# Side-chain requirements of a minibinder against Duganella FliJ

The target was the flagellar protein FliJ from Duganella: MGARQFQYPLQPIAAQRQWALDALLLELNECNQALAQRHSECQAAREQVAQLTAAWREQALRGTALRADQHALWSGYLLDCRQRQANLEQALASLQEARDGLVEQVSVAQRALDAMDKHRVGLQREFVKAGLSAEFKSADDQWGVLQTIRSRDGD

The starting design was a 63-residue minibinder: MSEEERQRRIEELTAAYQDAMRRFGSGPADPEVDFAIAAEILSAWQQLEELMGEEELIRHFAQ

Computed backbone of the complex, before any changes:
Amino acid sequence: MGARQFQYPLQPIAAQRQWALDALLLELNECNQALAQRHSECQAAREQVAQLTAAWREQALRGTALRADQHALWSGYLLDCRQRQANLEQALASLQEARDGLVEQVSVAQRALDAMDKHRVGLQREFVKAGLSAEFKSADDQWGVLQTIRSRDGD
Amino acid sequence: MSEEERQRRIEELTAAYQDAMRRFGSGPADPEVDFAIAAEILSAWQQLEELMGEEELIRHFAQ
């Protein structure tokens, strides 16, 4: 009669939920890396637009002999850079929404695993308690038999 | 389009270009204002180019 070992009856479900959580954490990590890159690109695009605008204003304000076609070229280029900046900002916003969704999914999955772990610990405590009760009962029975044997032999 | 209409339109677009350039140089730097002005400049230039052609348009502003 080997010692009984606790077996959690929902272990296959707990394993599946852990694998699902691990997949979500991997997705979240990939999303965070993409966010960092997009954030850097957005910052660079904002700085480029600011630098181009300042350069154009400096040329115009200094009374430099910029020709009208040169101003038109500056205008077109600035508008193109602004459009690129706007596109990058939209992509960043979309990634931030995706990250927020993944964070919520991780939170839900973690709470589900925590609830299962509390359930497992509770069942494990009852398993240990049941084993200890059987041991105490067995010891009490032996003590009673031994006391009966001594009383009988003495008399 | 009549020659009178064409000339009137050229005058209107030239004034719009010049007004946009004046506003660009006169206010504090503000990217949203500067983008709106840039759009006005480009629109006026493109419409003038359709009416005059590029070479004449360059000479038109080479004062």

The site lay on a helical surface of FliJ, with V49, T53, W56, R57, A60 and L61 along one stretch and A68, D69, H71, A72, S75, G76, L78, L79 and R82 along the next. Binder helix 2 supplied most of the contacts, supported by helices 1 and 3 and a loop. Every structure and binding outcome described here came from computation rather than experiment. A script chose each mutation and applied it to the baseline, meaning the best design up to that point.

## Helix 2 and the helix 3 contact

The first mutation, D34→E, lengthened a helix 2 aspartate that rested against target T53 and formed a salt bridge with target R57. The mutant was predicted to bind about on par with the baseline, which was retained. Its pose shifted, however: E34 only grazed target I13, binder F24 left target A60, and binder A38 left target W56 and S75. Glutamate thus kept the charge without reproducing the original interaction.

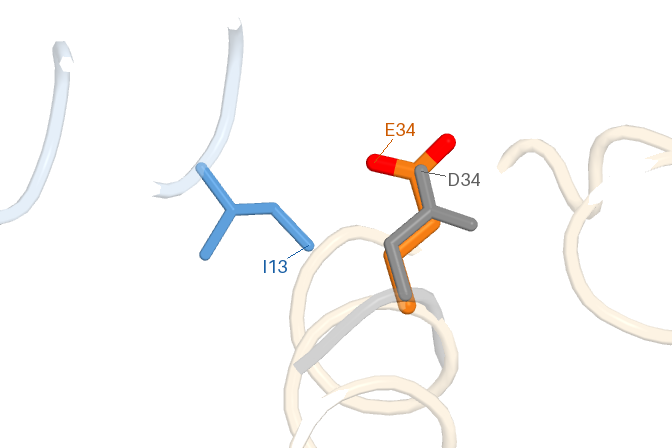
D34→E near target I13, with the old binder laid onto the new pose; the old side chain is gray, the new one orange and target residues blue. Only one of the repeated predictions is pictured each time, with dashes for its possible hydrogen bonds; the text goes by what most predictions agree on, which may be fewer bonds.

I41→A shortened a helix 2 isoleucine that lay against target W56 and S75. Judged against the baseline, the mutant's predicted hold was looser, and it was dropped. No reliable pose emerged. A methyl group was probably too short to fill the space beside the tryptophan ring.

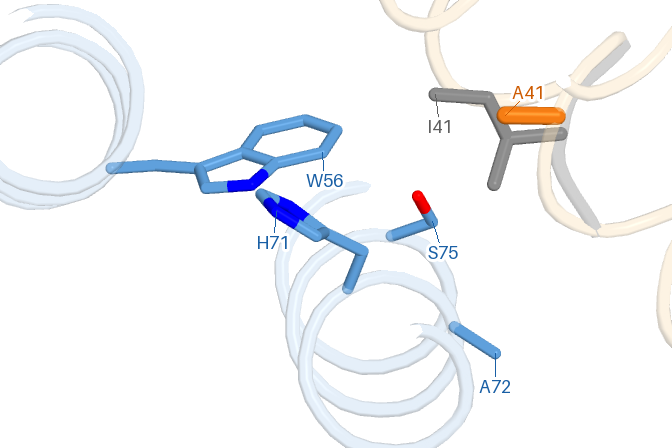
I41→A laid onto the earlier pose, with target W56, H71, A72 and S75.

A39→I enlarged a helix 2 alanine in contact with target L79. With this mutation, modelled binding weakened, so alanine stayed. The complex could not be placed with confidence, but a branched side chain may have needed more room than the leucine left.

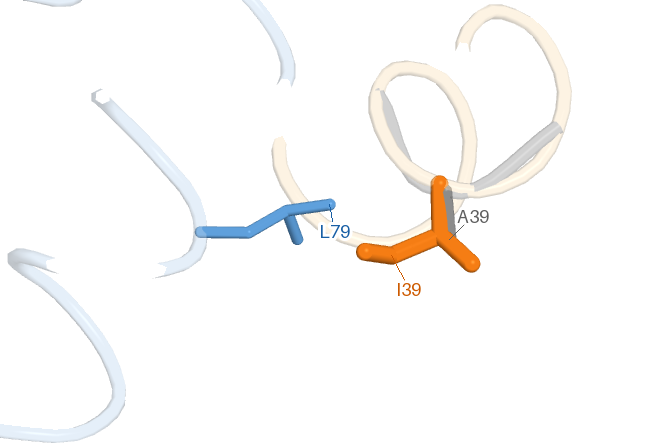
A39→I laid onto the earlier pose, beside target L79.

In helix 3, I58→E replaced an isoleucine that leaned on target D69. Binding was predicted to weaken relative to the baseline, and the mutation was discarded. Its contacts were uncertain, although repulsion between the new carboxylate and D69 was a plausible cause.

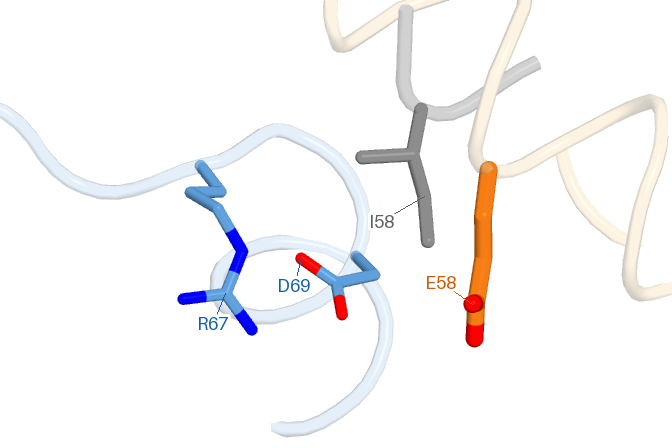
I58→E with target R67 and D69.

A38→N put an amide in place of a helix 2 alanine that sat among target W56, S75 and L79. The mutant was computed to bind worse than the baseline and was not kept. It gave no dependable pose. Asparagine probably brought too much bulk to a point where the helices approached closely.

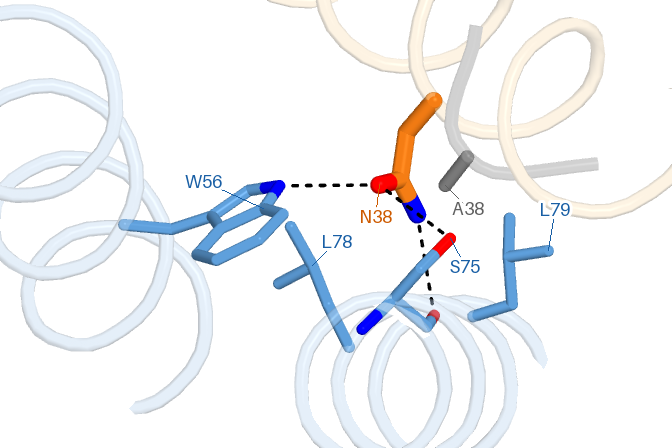
A38→N with target W56, S75, L78 and L79.

I41→Q exchanged the isoleucine beside target W56 and S75 for a polar side chain. The prediction put this mutant roughly level with the baseline, so isoleucine remained. Q41 traded the earlier packing for a hydrogen bond to target S75. Taken with the alanine mutant, this suggested that the position needed enough length to reach the target, whether the contact was polar or nonpolar.

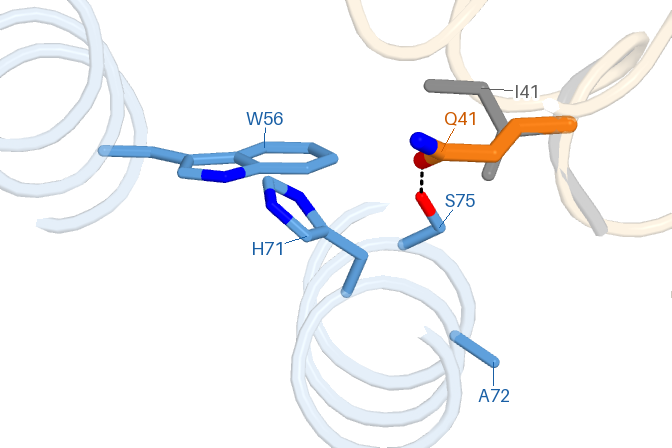
I41→Q with target W56, H71, A72 and S75.

D34→N neutralized the aspartate that touched target T53 and paired with target R57. Its modelled grip was looser than the baseline's, and aspartate was retained. No trustworthy pose was obtained. Because asparagine has nearly the same shape and glutamate was tolerated, negative charge seemed to matter, although the glutamate mutant's shifted pose prevented crediting the salt bridge alone.

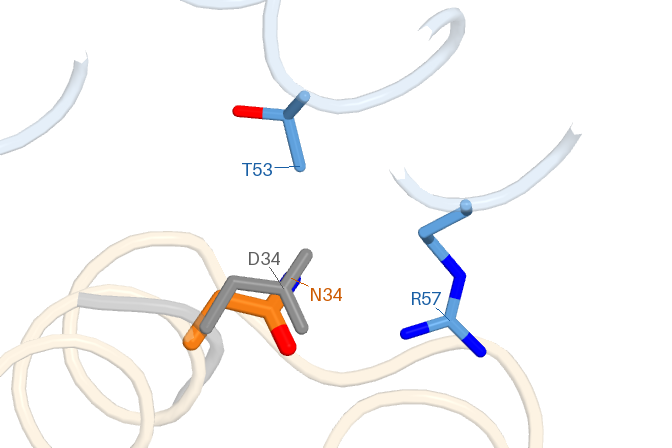
D34→N laid onto the earlier pose, with target T53 and R57.

## Helix 1 and the near end of helix 2

Y17→E replaced a helix 1 tyrosine that lay against target A68 and hydrogen-bonded to its backbone. With glutamate there, predicted binding weakened, and the baseline stood. The new contacts could not be established. Glutamate presumably offered no substitute for the ring's packing surface or the hydroxyl's hydrogen bond.

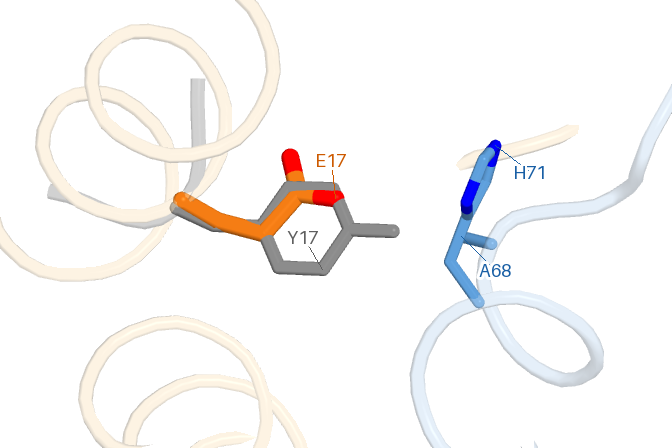
Y17→E laid onto the earlier pose, with target A68 and H71.

F35→P changed a helix 2 phenylalanine that contacted target V49, L78 and R82. The computed result was weaker binding than the baseline, and proline was rejected. The mutant had no well-defined pose. Proline lacks a backbone amide hydrogen, so it may have disturbed the helix as well as shortening the hydrophobic reach.

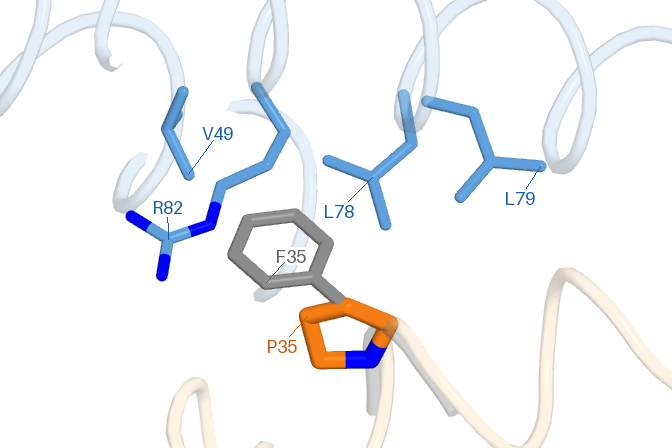
F35→P laid onto the earlier pose, with target V49, L78, L79 and R82.

A38→E introduced an acid at the alanine facing target W56, S75 and L79. Against the baseline, this mutant fared worse in the prediction and was set aside. Its placement was unresolved. Crowding was again a likely cause, perhaps compounded by the cost of burying a charge.

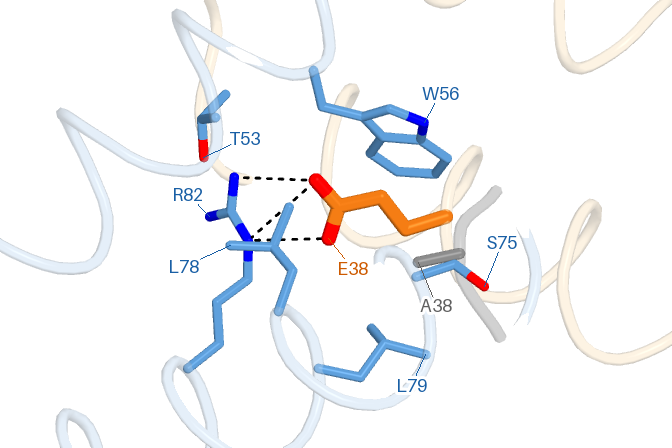
A38→E with target T53, W56, S75, L78, L79 and R82.

G25→L added a side chain to a helix 1 glycine that only brushed target R57 and L61. The mutant was predicted to bind far more tightly and became the new baseline. L25 settled against target A60, while binder F24 lost its contact with that residue. Leucine probably covered a nonpolar patch that glycine could not, and it may also have steadied the helix.

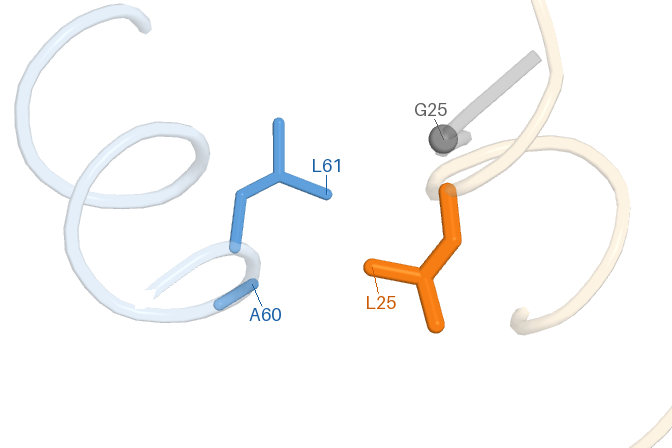
G25→L with target A60 and L61.

## The binding face of helix 2

In the design carrying L25, W45→N replaced a tryptophan that spanned target A68, D69 and A72. Judged against this baseline, the predicted hold was far looser, and tryptophan stayed. N45 touched only A72, and binder Y17 lost its hydrogen bond to the backbone of target A68. The large ring appeared both to cover this end of the site and to support the geometry of the tyrosine contact.

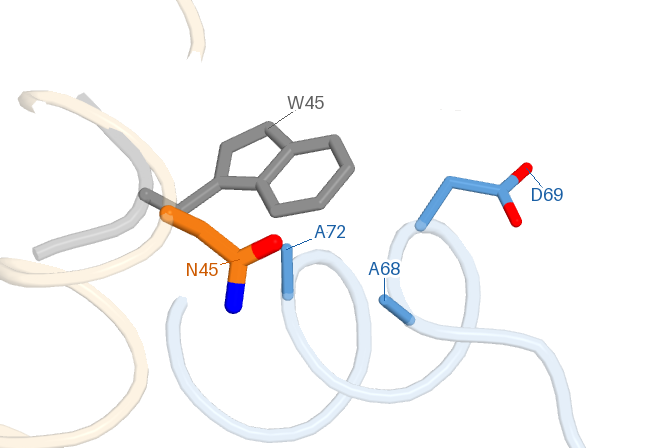
W45→N with target A68, D69 and A72.

A38→Q placed a long amide at the alanine next to target W56, S75 and L79. With glutamine, computed binding weakened sharply, and the mutation was dropped. No credible pose was found. Since glutamine is neutral, size seemed a better explanation than charge for the behavior of this position.

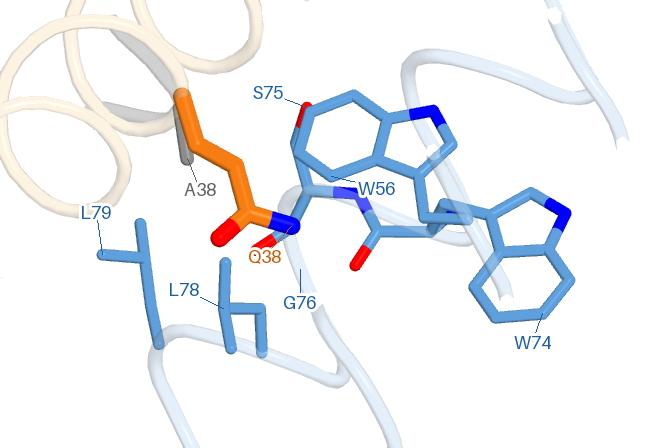
A38→Q laid onto the earlier pose, with target W56, W74, S75, G76, L78 and L79.

L42→D substituted a short acid for a leucine resting on target G76 and L79. Binding was predicted to be greatly weakened relative to the baseline, so leucine was kept. The mutant's contacts remained uncertain. Aspartate was probably a poor partner for a glycine and a leucine, which offered little to compensate for stripping water from its charge.

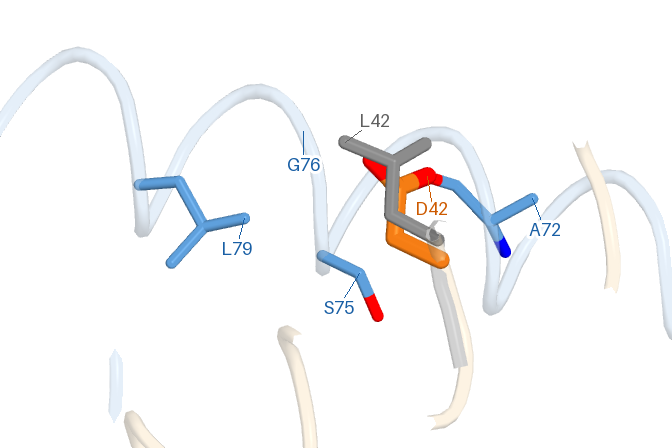
L42→D laid onto the earlier pose, with target A72, S75, G76 and L79.

A39→V added two methyl groups to the alanine touching target L79. The mutant was modelled as far worse than the baseline and was discarded. Like the isoleucine mutant, it lacked a reliable pose. Both residues branch close to the backbone, which could have crowded L79 or destabilized the binder helix. They were compared with different baselines, so the two losses could not be ranked directly.

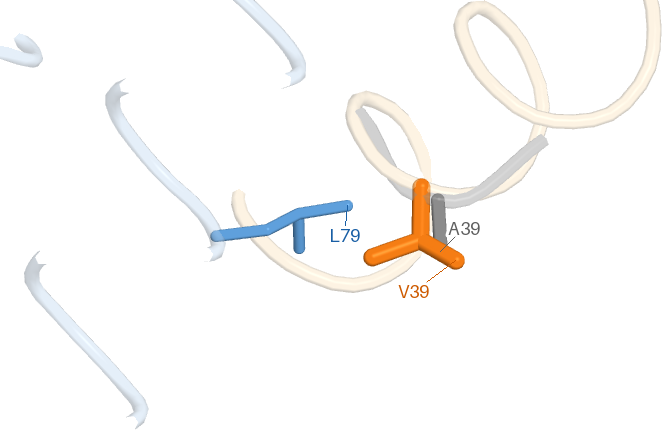
A39→V laid onto the earlier pose, beside target L79.

A38→L put a larger hydrophobic residue at the alanine bordered by target W56, S75 and L79. This mutant was expected to bind far more loosely than the baseline and was not adopted. It too could not be positioned confidently. Polar, charged and nonpolar replacements had now all lost ground, pointing to a shortage of space.

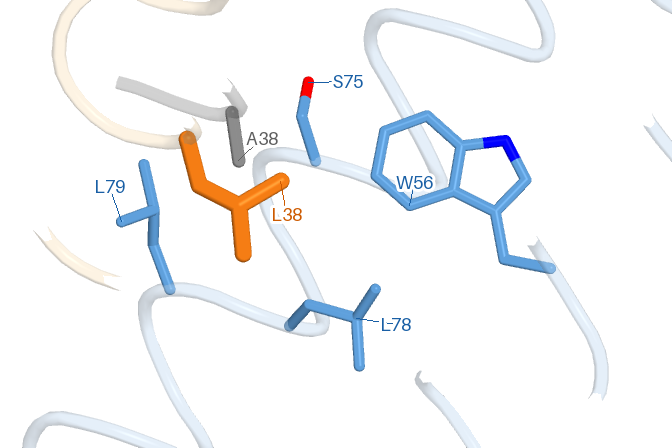
A38→L with target W56, S75, L78 and L79.

F35→L exchanged an aromatic ring for an aliphatic side chain where, in the current baseline, phenylalanine contacted only target R82. The predicted hold was firmer, and the mutant became the baseline. L35 reached target V49, L78 and R82, as phenylalanine had in the starting design, while binder A38 lost contact with target L79. Leucine may have fitted this patch better once L25 was present, and unlike proline it is well suited to a helix.

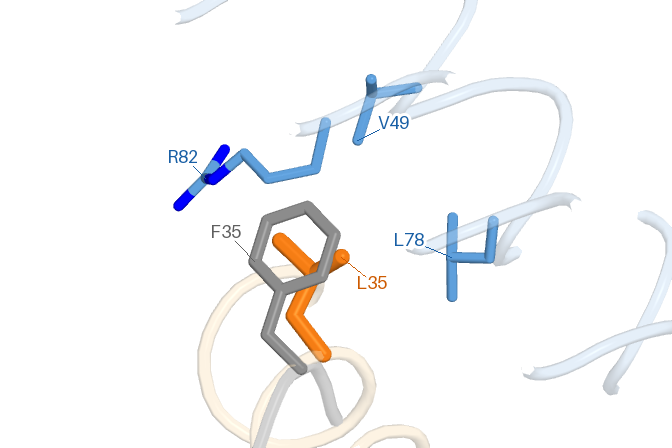
F35→L with target V49, L78 and R82.

## The interface as a whole

The best design carried G25→L and F35→L. It was predicted to bind far better than the starting design, and its interface was modelled with confidence.

Its sequence was: MSEEERQRRIEELTAAYQDAMRRFLSGPADPEVDLAIAAEILSAWQQLEELMGEEELIRHFAQ

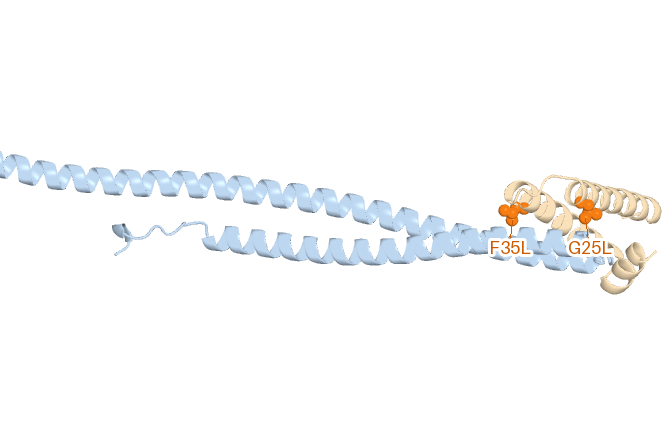
The final complex, with the target in pale blue, the binder in pale orange and the side chains changed by G25→L and F35→L as orange spheres.

In this model, target R57 received hydrogen bonds involving the backbone at binder F24, G27 and P28, lay against binder A29 and paired with binder D34. Binder E32 formed a salt bridge with target R82, while binder M21, F24 and F61 met target H71, W56 and A68, respectively. Of these binder residues, only D34 was mutated, so the importance of the others remained untested.

The predictions favored a binder whose helix 2 combined small residues at the center with larger ones around them. Alanine was preferred at positions 38 and 39, flanked by leucine at 35 and 42, tryptophan at 45, and a side chain with the reach of isoleucine or glutamine at 41. Around this core they favored an acid at 34, tyrosine at 17, isoleucine at 58 and, for the largest gain, leucine at 25 against target A60. They disfavored larger residues at 38, branching at 39, proline at 35, smaller replacements such as alanine at 41 or asparagine at 45, loss of charge at 34, and acids at 17, 42 or 58.